# Designing a minibinder for a LuxR-family regulator from Olsenella

This site asks a binder to cover a nonpolar patch while accommodating the polar groups and charges of both signs around it. Burying greasy surface is generally favorable, but burying a charge without a partner is costly. The target is a LuxR-family transcriptional regulator from Olsenella, possibly a single domain of it, and the binder has 92 residues. All structures and binding effects here are computed predictions, not experimental measurements.

Target sequence: MAGQSVLEGEVLERATTLGGSVVTGDESALAPLSQREREVVRLVSEGLDNSQIAARLFLSEGTVRNHISAILAKLALRNRTQIAVFYYKRCQ

Starting binder: SNNDADADDADAENDADADAIPDAEFRRMVKMNDLGGVTITELERLIIDFKEILAMLRAAPDRGSPRNRRARRYSRRTIRVYKKLLRRRRAA

This is the structural model for those sequences.
């Protein structure tokens, strides 16, 4: 691992090592989102509510609502449930 | 020797199951997902989308994983909420 170049192997398609998260698909559709926003997308898609997301990420519920609003705007989605549809159809 | 789990999942998509959702949970989900302004046509599309997601999750190699099971449970619950909302809007 020590000799591995970061540019080719870790950025392109070796998504399993990028960010330390389990990335089983192609999350390139989430590129406009910050890392924190991507975490929120994944948890929304698992069915967690805002208080559960806040607890998992050590955020306030108000901060979670703000992240969801930003996600909706960046992905041009109209509501929270479309986040889950987007995730499963584009990233899974 | 296959089969009963698939039948249980299919029952979650039944219109009669939509009415089984406790009213408090229904109201919470509608509010959390900002569904107050969602049109009948959009609800119909979202129901179709989640049925497709549920089928994809059931066929996936990771069907037995905790993540997949949570996503399937969320998808079934979401379909029930949307069907109940759709029926209420059509009745109004």
């Amino acid at each position: 691992m020590a000799g591995q170049s970061v540019l080719e192997g870790e950025v392109l398609e070796r998504a399993t090592t990028l960010g330390g998260s389990v990335v089983t698909g192609d999350e390139s559709a989430l590129a406009p989102l910050s890392q924190r926003e991507r975490e929120v997308v994944r948890l929304v898609s698992e069915g967690l509510d805002n208080s559960q997301i806040a607890a998992r990420l050590f955020l306030s519920e108000g901060t979670v609502r703000n992240h969801i609003s930003a996600i909706l705007a960046k992905l041009a989605l109209r509501n929270r449930t479309q986040i889950a549809v987007f995730y499963y159809k584009r990233c899974q | 020797s296959n089969n009963d789990a698939d039948a249980d999942d299919a029952d979650a998509e039944n219109d009669a199951d939509a009415d089984a959702i406790p009213d408090a949970e229904f109201r919470r989900m509608v509010k959390m997902n900002d569904l107050g302004g969602v049109t009948i046509t959009e609800l119909e599309r979202l129901i179709i989308d989640f049925k497709e997601i549920l089928a994809m999750l059931r066929a996936a190699p990771d069907r037995g994983s905790p993540r997949n099971r949570r996503a399937r449970r969320y998808s079934r619950r979401t379909i029930r909420v949307y069907k109940k909302l759709l029926r209420r809007r059509r009745a109004a």

Each candidate makes one or two swaps in the template, meaning the best binder so far. Swaps always refer to the binder.

## R67Q and R70L

Replacing these two helix 4 arginines is predicted to destabilize the complex. Both form salt bridges with target E46 in the template. Q67 finds no lasting partner, and L70 only rests against E46, so the lost charge pairing is the likely cost.

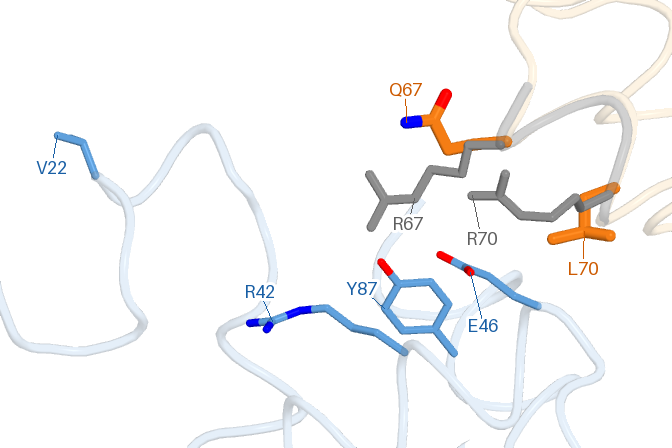
R67Q and R70L near target R42 and E46, with old side chains gray, new ones orange and target residues blue. The close-ups each come from a single predicted structure, whose polar contacts are dashed; the text counts only contacts that most of the models share.

## D49L and I53R

These helix 3 swaps bring a large predicted loss. In the template, binder D49 lies against target V85 and K89, pairing with the lysine's charge, while I53 covers target V85 and Y88. The candidate cannot be placed reliably. Removing a salt bridge and charging a nonpolar contact could each be responsible.

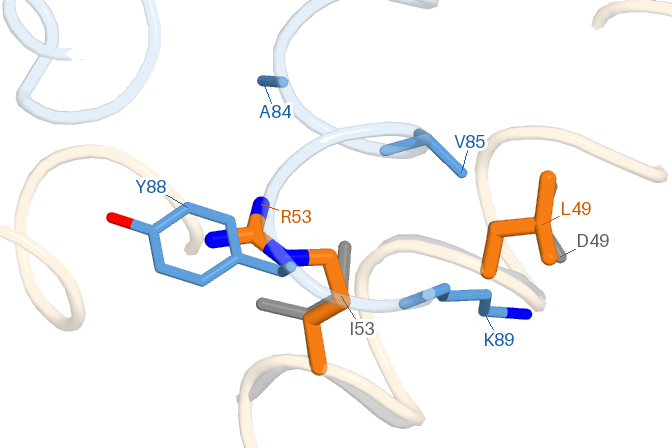
D49L and I53R overlaid on the template's pose, near target V85, Y88 and K89.

## L35N and R67M

Predicted affinity falls sharply with L35N and R67M. Loop residue L35 only grazes target N79, whereas R67 pairs with target E46, which neutral methionine cannot do. The model gives no dependable binding arrangement, leaving each swap's share unknown.

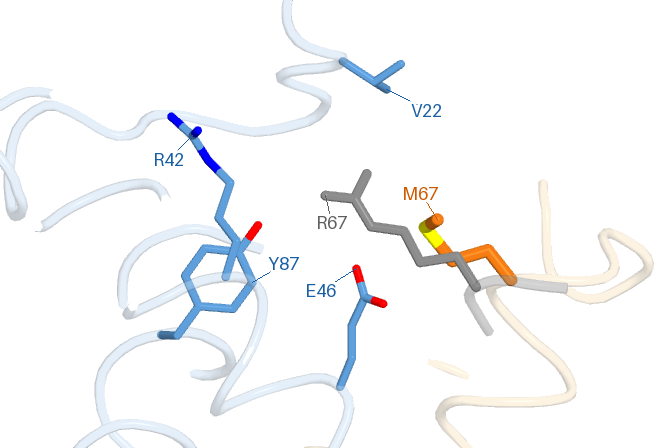
R67M overlaid on the template's pose, near target R42 and E46.

## R70K and Y74N

Predicted binding is reduced by this pair in helix 4. K70 stays positive but merely brushes target E46 and L48, losing the arginine's salt bridge. Y74 spans target S45, E46 and G47, while the smaller N74 reaches only G47. Either loss could matter.

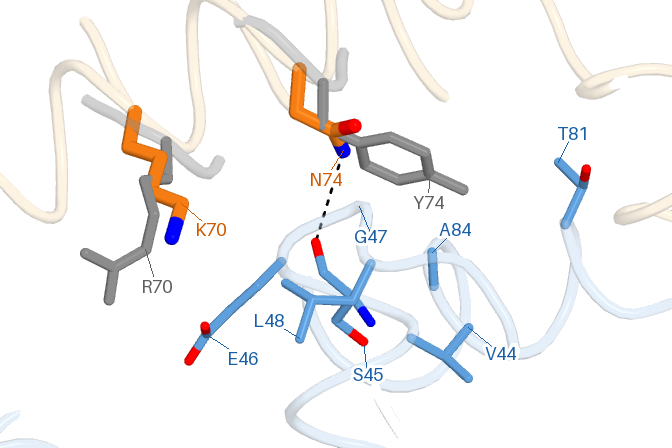
R70K and Y74N beside target S45, E46, G47 and L48.

## M32I and D49E

Together, M32I and D49E give a predicted loss. In helix 2, M32 touches target D49 and R80, but isoleucine keeps only R80. Binder E49 retains target V85 yet loses the K89 salt bridge, despite its unchanged charge. New contacts from M56 to target Q92 and R67 to target Y87 apparently do not compensate.

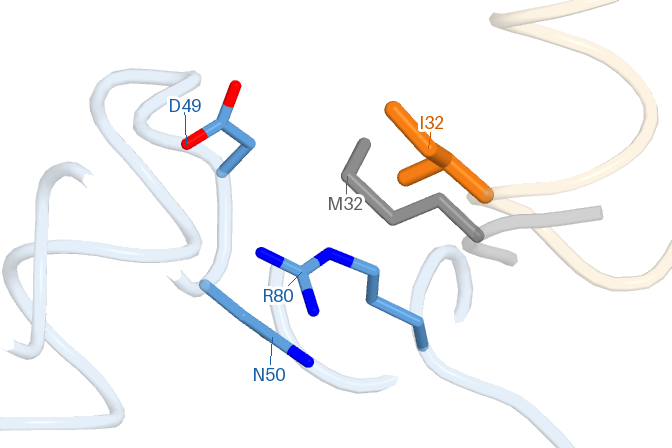
M32I near target D49, N50 and R80.

## L57R

Arginine at this helix 3 position is predicted to destabilize the complex. The leucine's faint contact with target Y88 gives way to an equally faint one with target S45. Such slight contacts explain little.

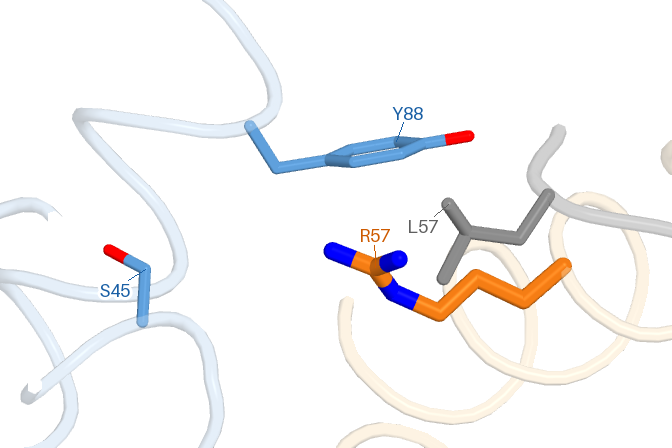
L57R near target S45 and Y88.

## L57M

With L57M, predicted affinity falls. Methionine actually sits more fully against target Y88 than leucine does, so contacts do not account for the result. Since arginine also loses, leucine may suit the binder's own helix packing.

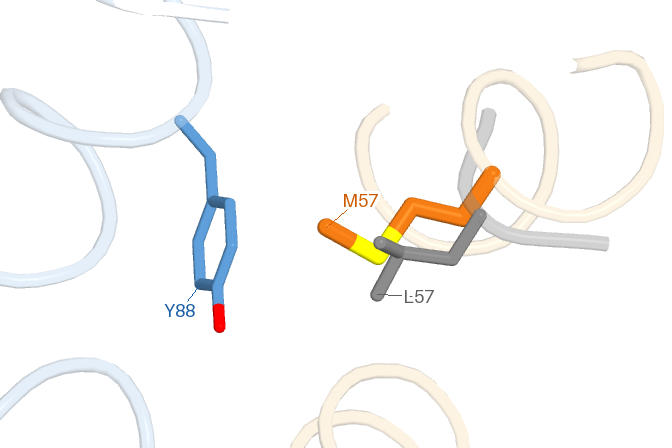
L57M beside target Y88.

## L46R

L46R, in helix 3, is a predicted loss. Leucine skims target N79, Q82 and V85. Arginine settles against target T81, but binder E42 loses its salt bridge with target R78. An added positive charge may disturb that pairing.

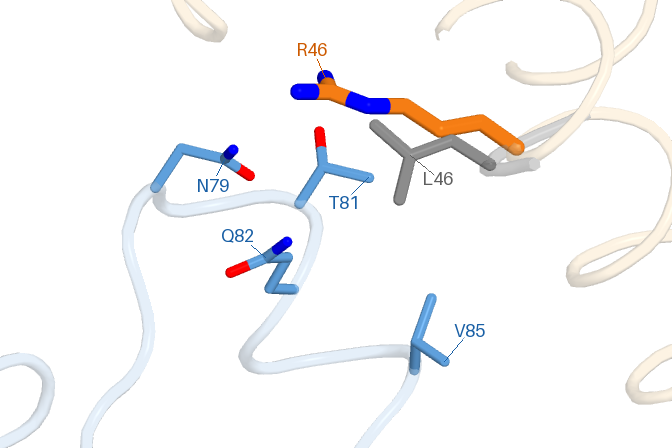
L46R among target N79, T81, Q82 and V85.

## F50H and I53V

Predicted binding is essentially unchanged by F50H and I53V, and the template stays. F50 covers target T81, A84 and V85; histidine keeps V85 and hydrogen-bonds to the T81 backbone. V53 preserves the contacts with target V85 and Y88, and binder T78 now meets target T81. Gains and losses may cancel.

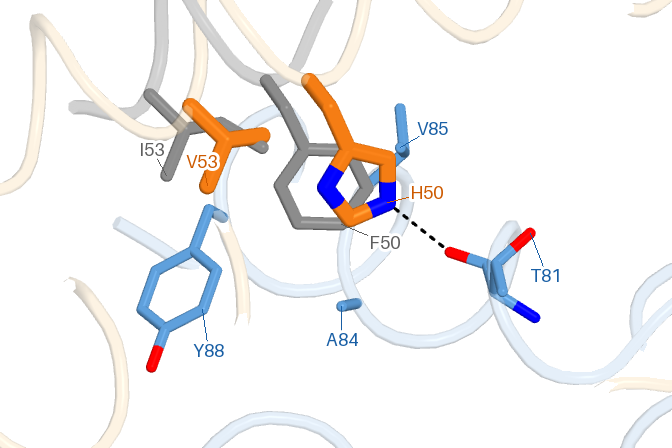
F50H and I53V against target T81, A84, V85 and Y88.

## D34G and E52D

This pair is predicted to stabilize the complex and becomes the template. Loop position 34 still just grazes target N79, while the shorter D52 in helix 3 gives up a salt bridge with target K89. Binder L35 and T78 gain contacts with target N79 and T81 respectively, and M32 leaves target D49. Glycine may let the loop settle, but neither swap is tested alone.

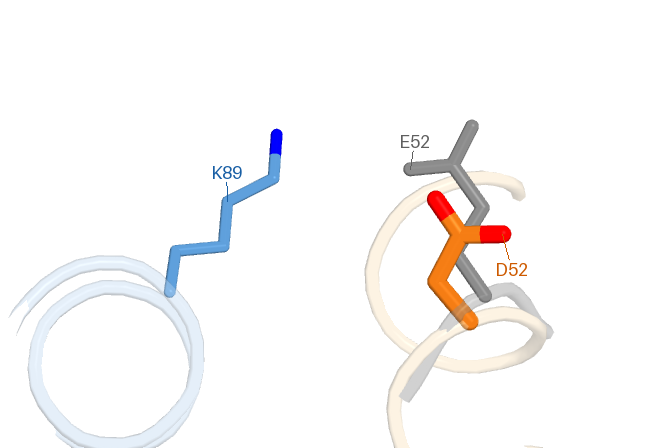
E52D near target K89.

## M32R and L46Y

Predicted affinity rises with M32R and L46Y, and both carry forward. Where leucine only skimmed the surface, Y46 lies against target T81 and Q82 and hydrogen-bonds to N79 and Q82. A neutral ring with a hydroxyl plausibly suits these amides. R32 keeps the contact with target R80, though it brings like charges together. Binder Y74 picks up target E46, while the recent L35 and T78 contacts disappear.

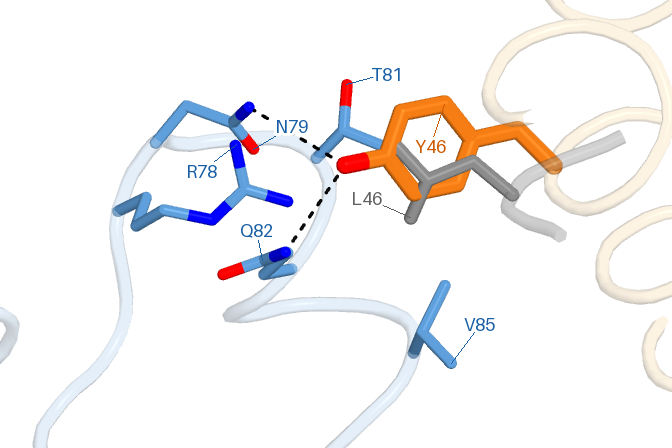
L46Y among target R78, N79, T81 and Q82.

## D4N and Y46L

For D4N with Y46L, predicted binding is reduced. Loop position 4 has no persistent target contact either way. Restoring leucine removes the hydrogen bonds to target N79 and Q82, leaving glancing contacts, and binder Y74 loses target E46. This points to Y46 as the likely source of the preceding gain.

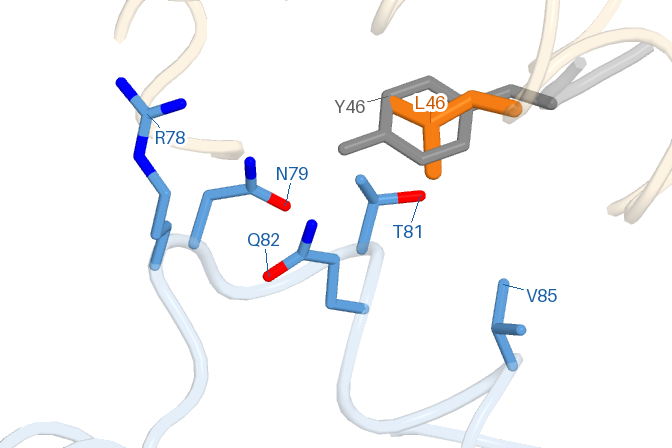
Y46L near target N79, T81, Q82 and V85.

## Y82I

This single swap in helix 4 yields a predicted gain and enters the template. Y82 touches and hydrogen-bonds to target T81, whereas isoleucine makes no lasting target contact. The contacts leave the gain unexplained, though a smaller residue might ease crowding around T81.

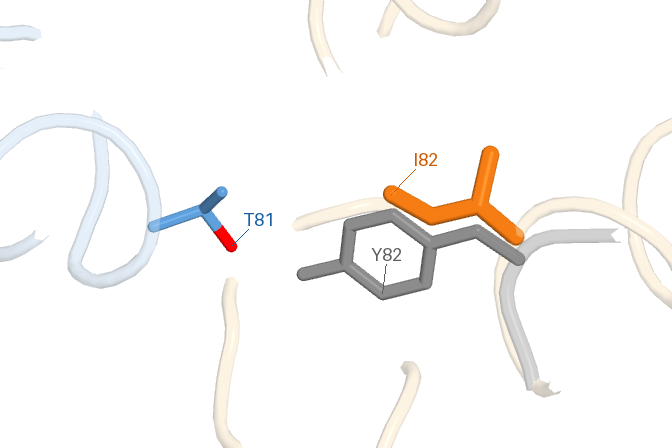
Y82I near target T81.

## Y74F

Y74F leaves predicted affinity about level and is not kept. Phenylalanine holds the tyrosine's contacts with target E46 and G47 and adds S45. The ring seems to do the work, with little need for the hydroxyl.

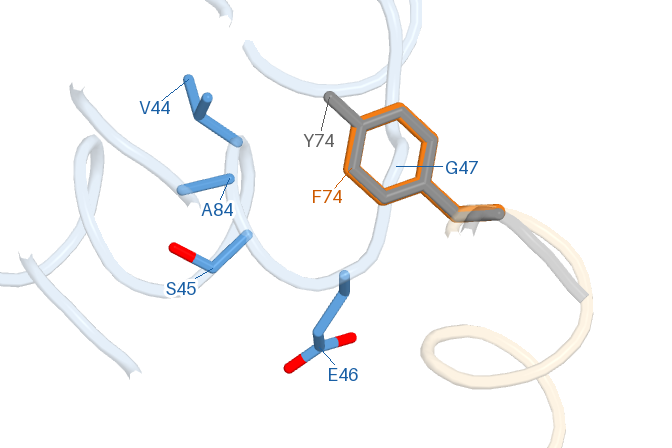
Y74F against target S45, E46 and G47.

## I53L

I53L is predicted to destabilize the complex severely. Both isomers lie against target Y88, so the contacts offer no explanation. Valine was tolerated alongside F50H, suggesting that branching next to the backbone matters here.

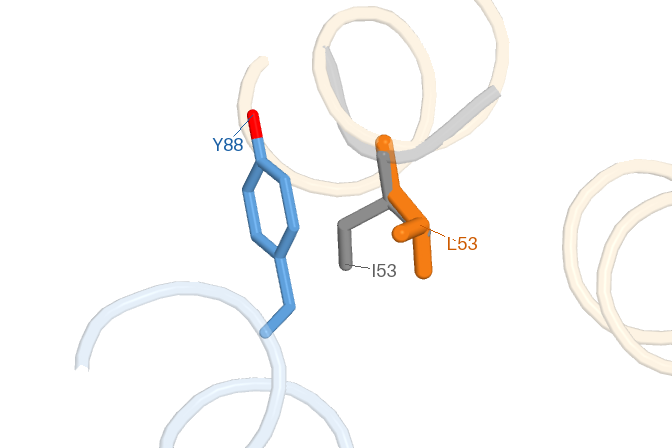
I53L beside target Y88, with the template overlaid on the candidate's pose.

## R32D and Y74F

Predicted binding holds steady with these swaps, and neither is adopted. R32 touches target D49 and R80, while D32 only brushes R80 despite their opposite charges. F74 retains target E46 and G47. Because Y74F alone is neutral, the charge at position 32 appears unimportant.

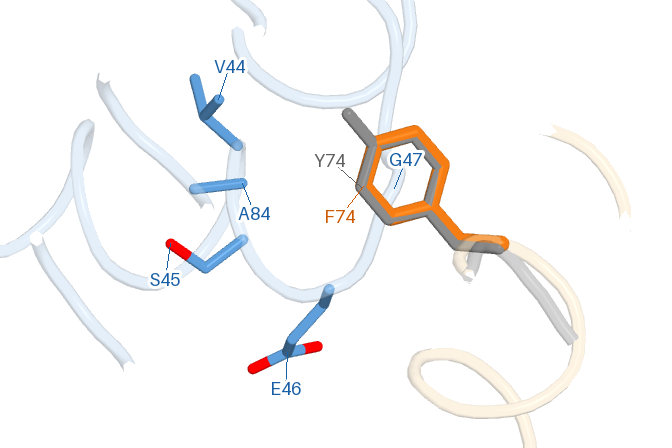
Y74F beside target E46 and G47.

## The final design

The best design carries M32R, D34G, L46Y, E52D and Y82I. Its interface is confidently modelled, and its predicted binding is greatly improved over the start.

Final binder: SNNDADADDADAENDADADAIPDAEFRRMVKRNGLGGVTITELERYIIDFKDILAMLRAAPDRGSPRNRRARRYSRRTIRVIKKLLRRRRAA

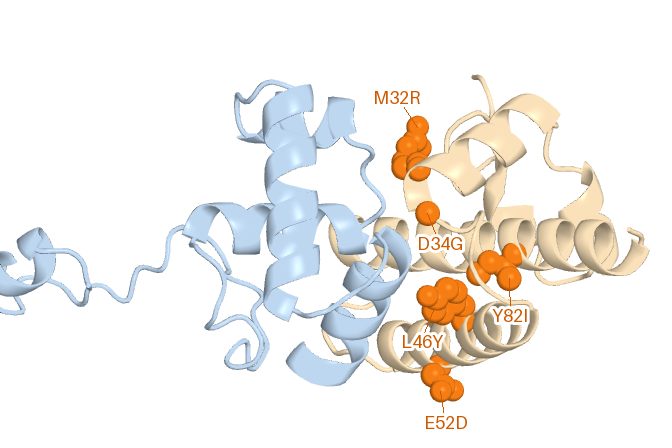
The final complex, with the target pale blue, the binder pale orange and side chains that differ from the start as orange spheres.

## What this target wants

The predictions favor a helix 3 that covers target T81, A84, V85 and Y88, using a ring at binder position 50, a β-branched residue at 53 and leucine at 57. At 46 they favor tyrosine, which hydrogen-bonds to target N79 and Q82. On helix 4, either tyrosine or phenylalanine at 74 covers target E46 and G47, and isoleucine is preferred to tyrosine at 82.

Around this core, the favored designs pair binder R67 and R70 with target E46, binder D49 with target K89, and binder E42 with target R78. Every candidate that breaks one of these pairs is a predicted loss, though mostly with two swaps at once. Binder E52's salt bridge seems dispensable, and position 32 accepts either charge.

The predictions argue against arginine at 46 or 57, methionine at 57 and especially leucine at 53. Even a conservative swap, or one that adds contact, can lower predicted affinity.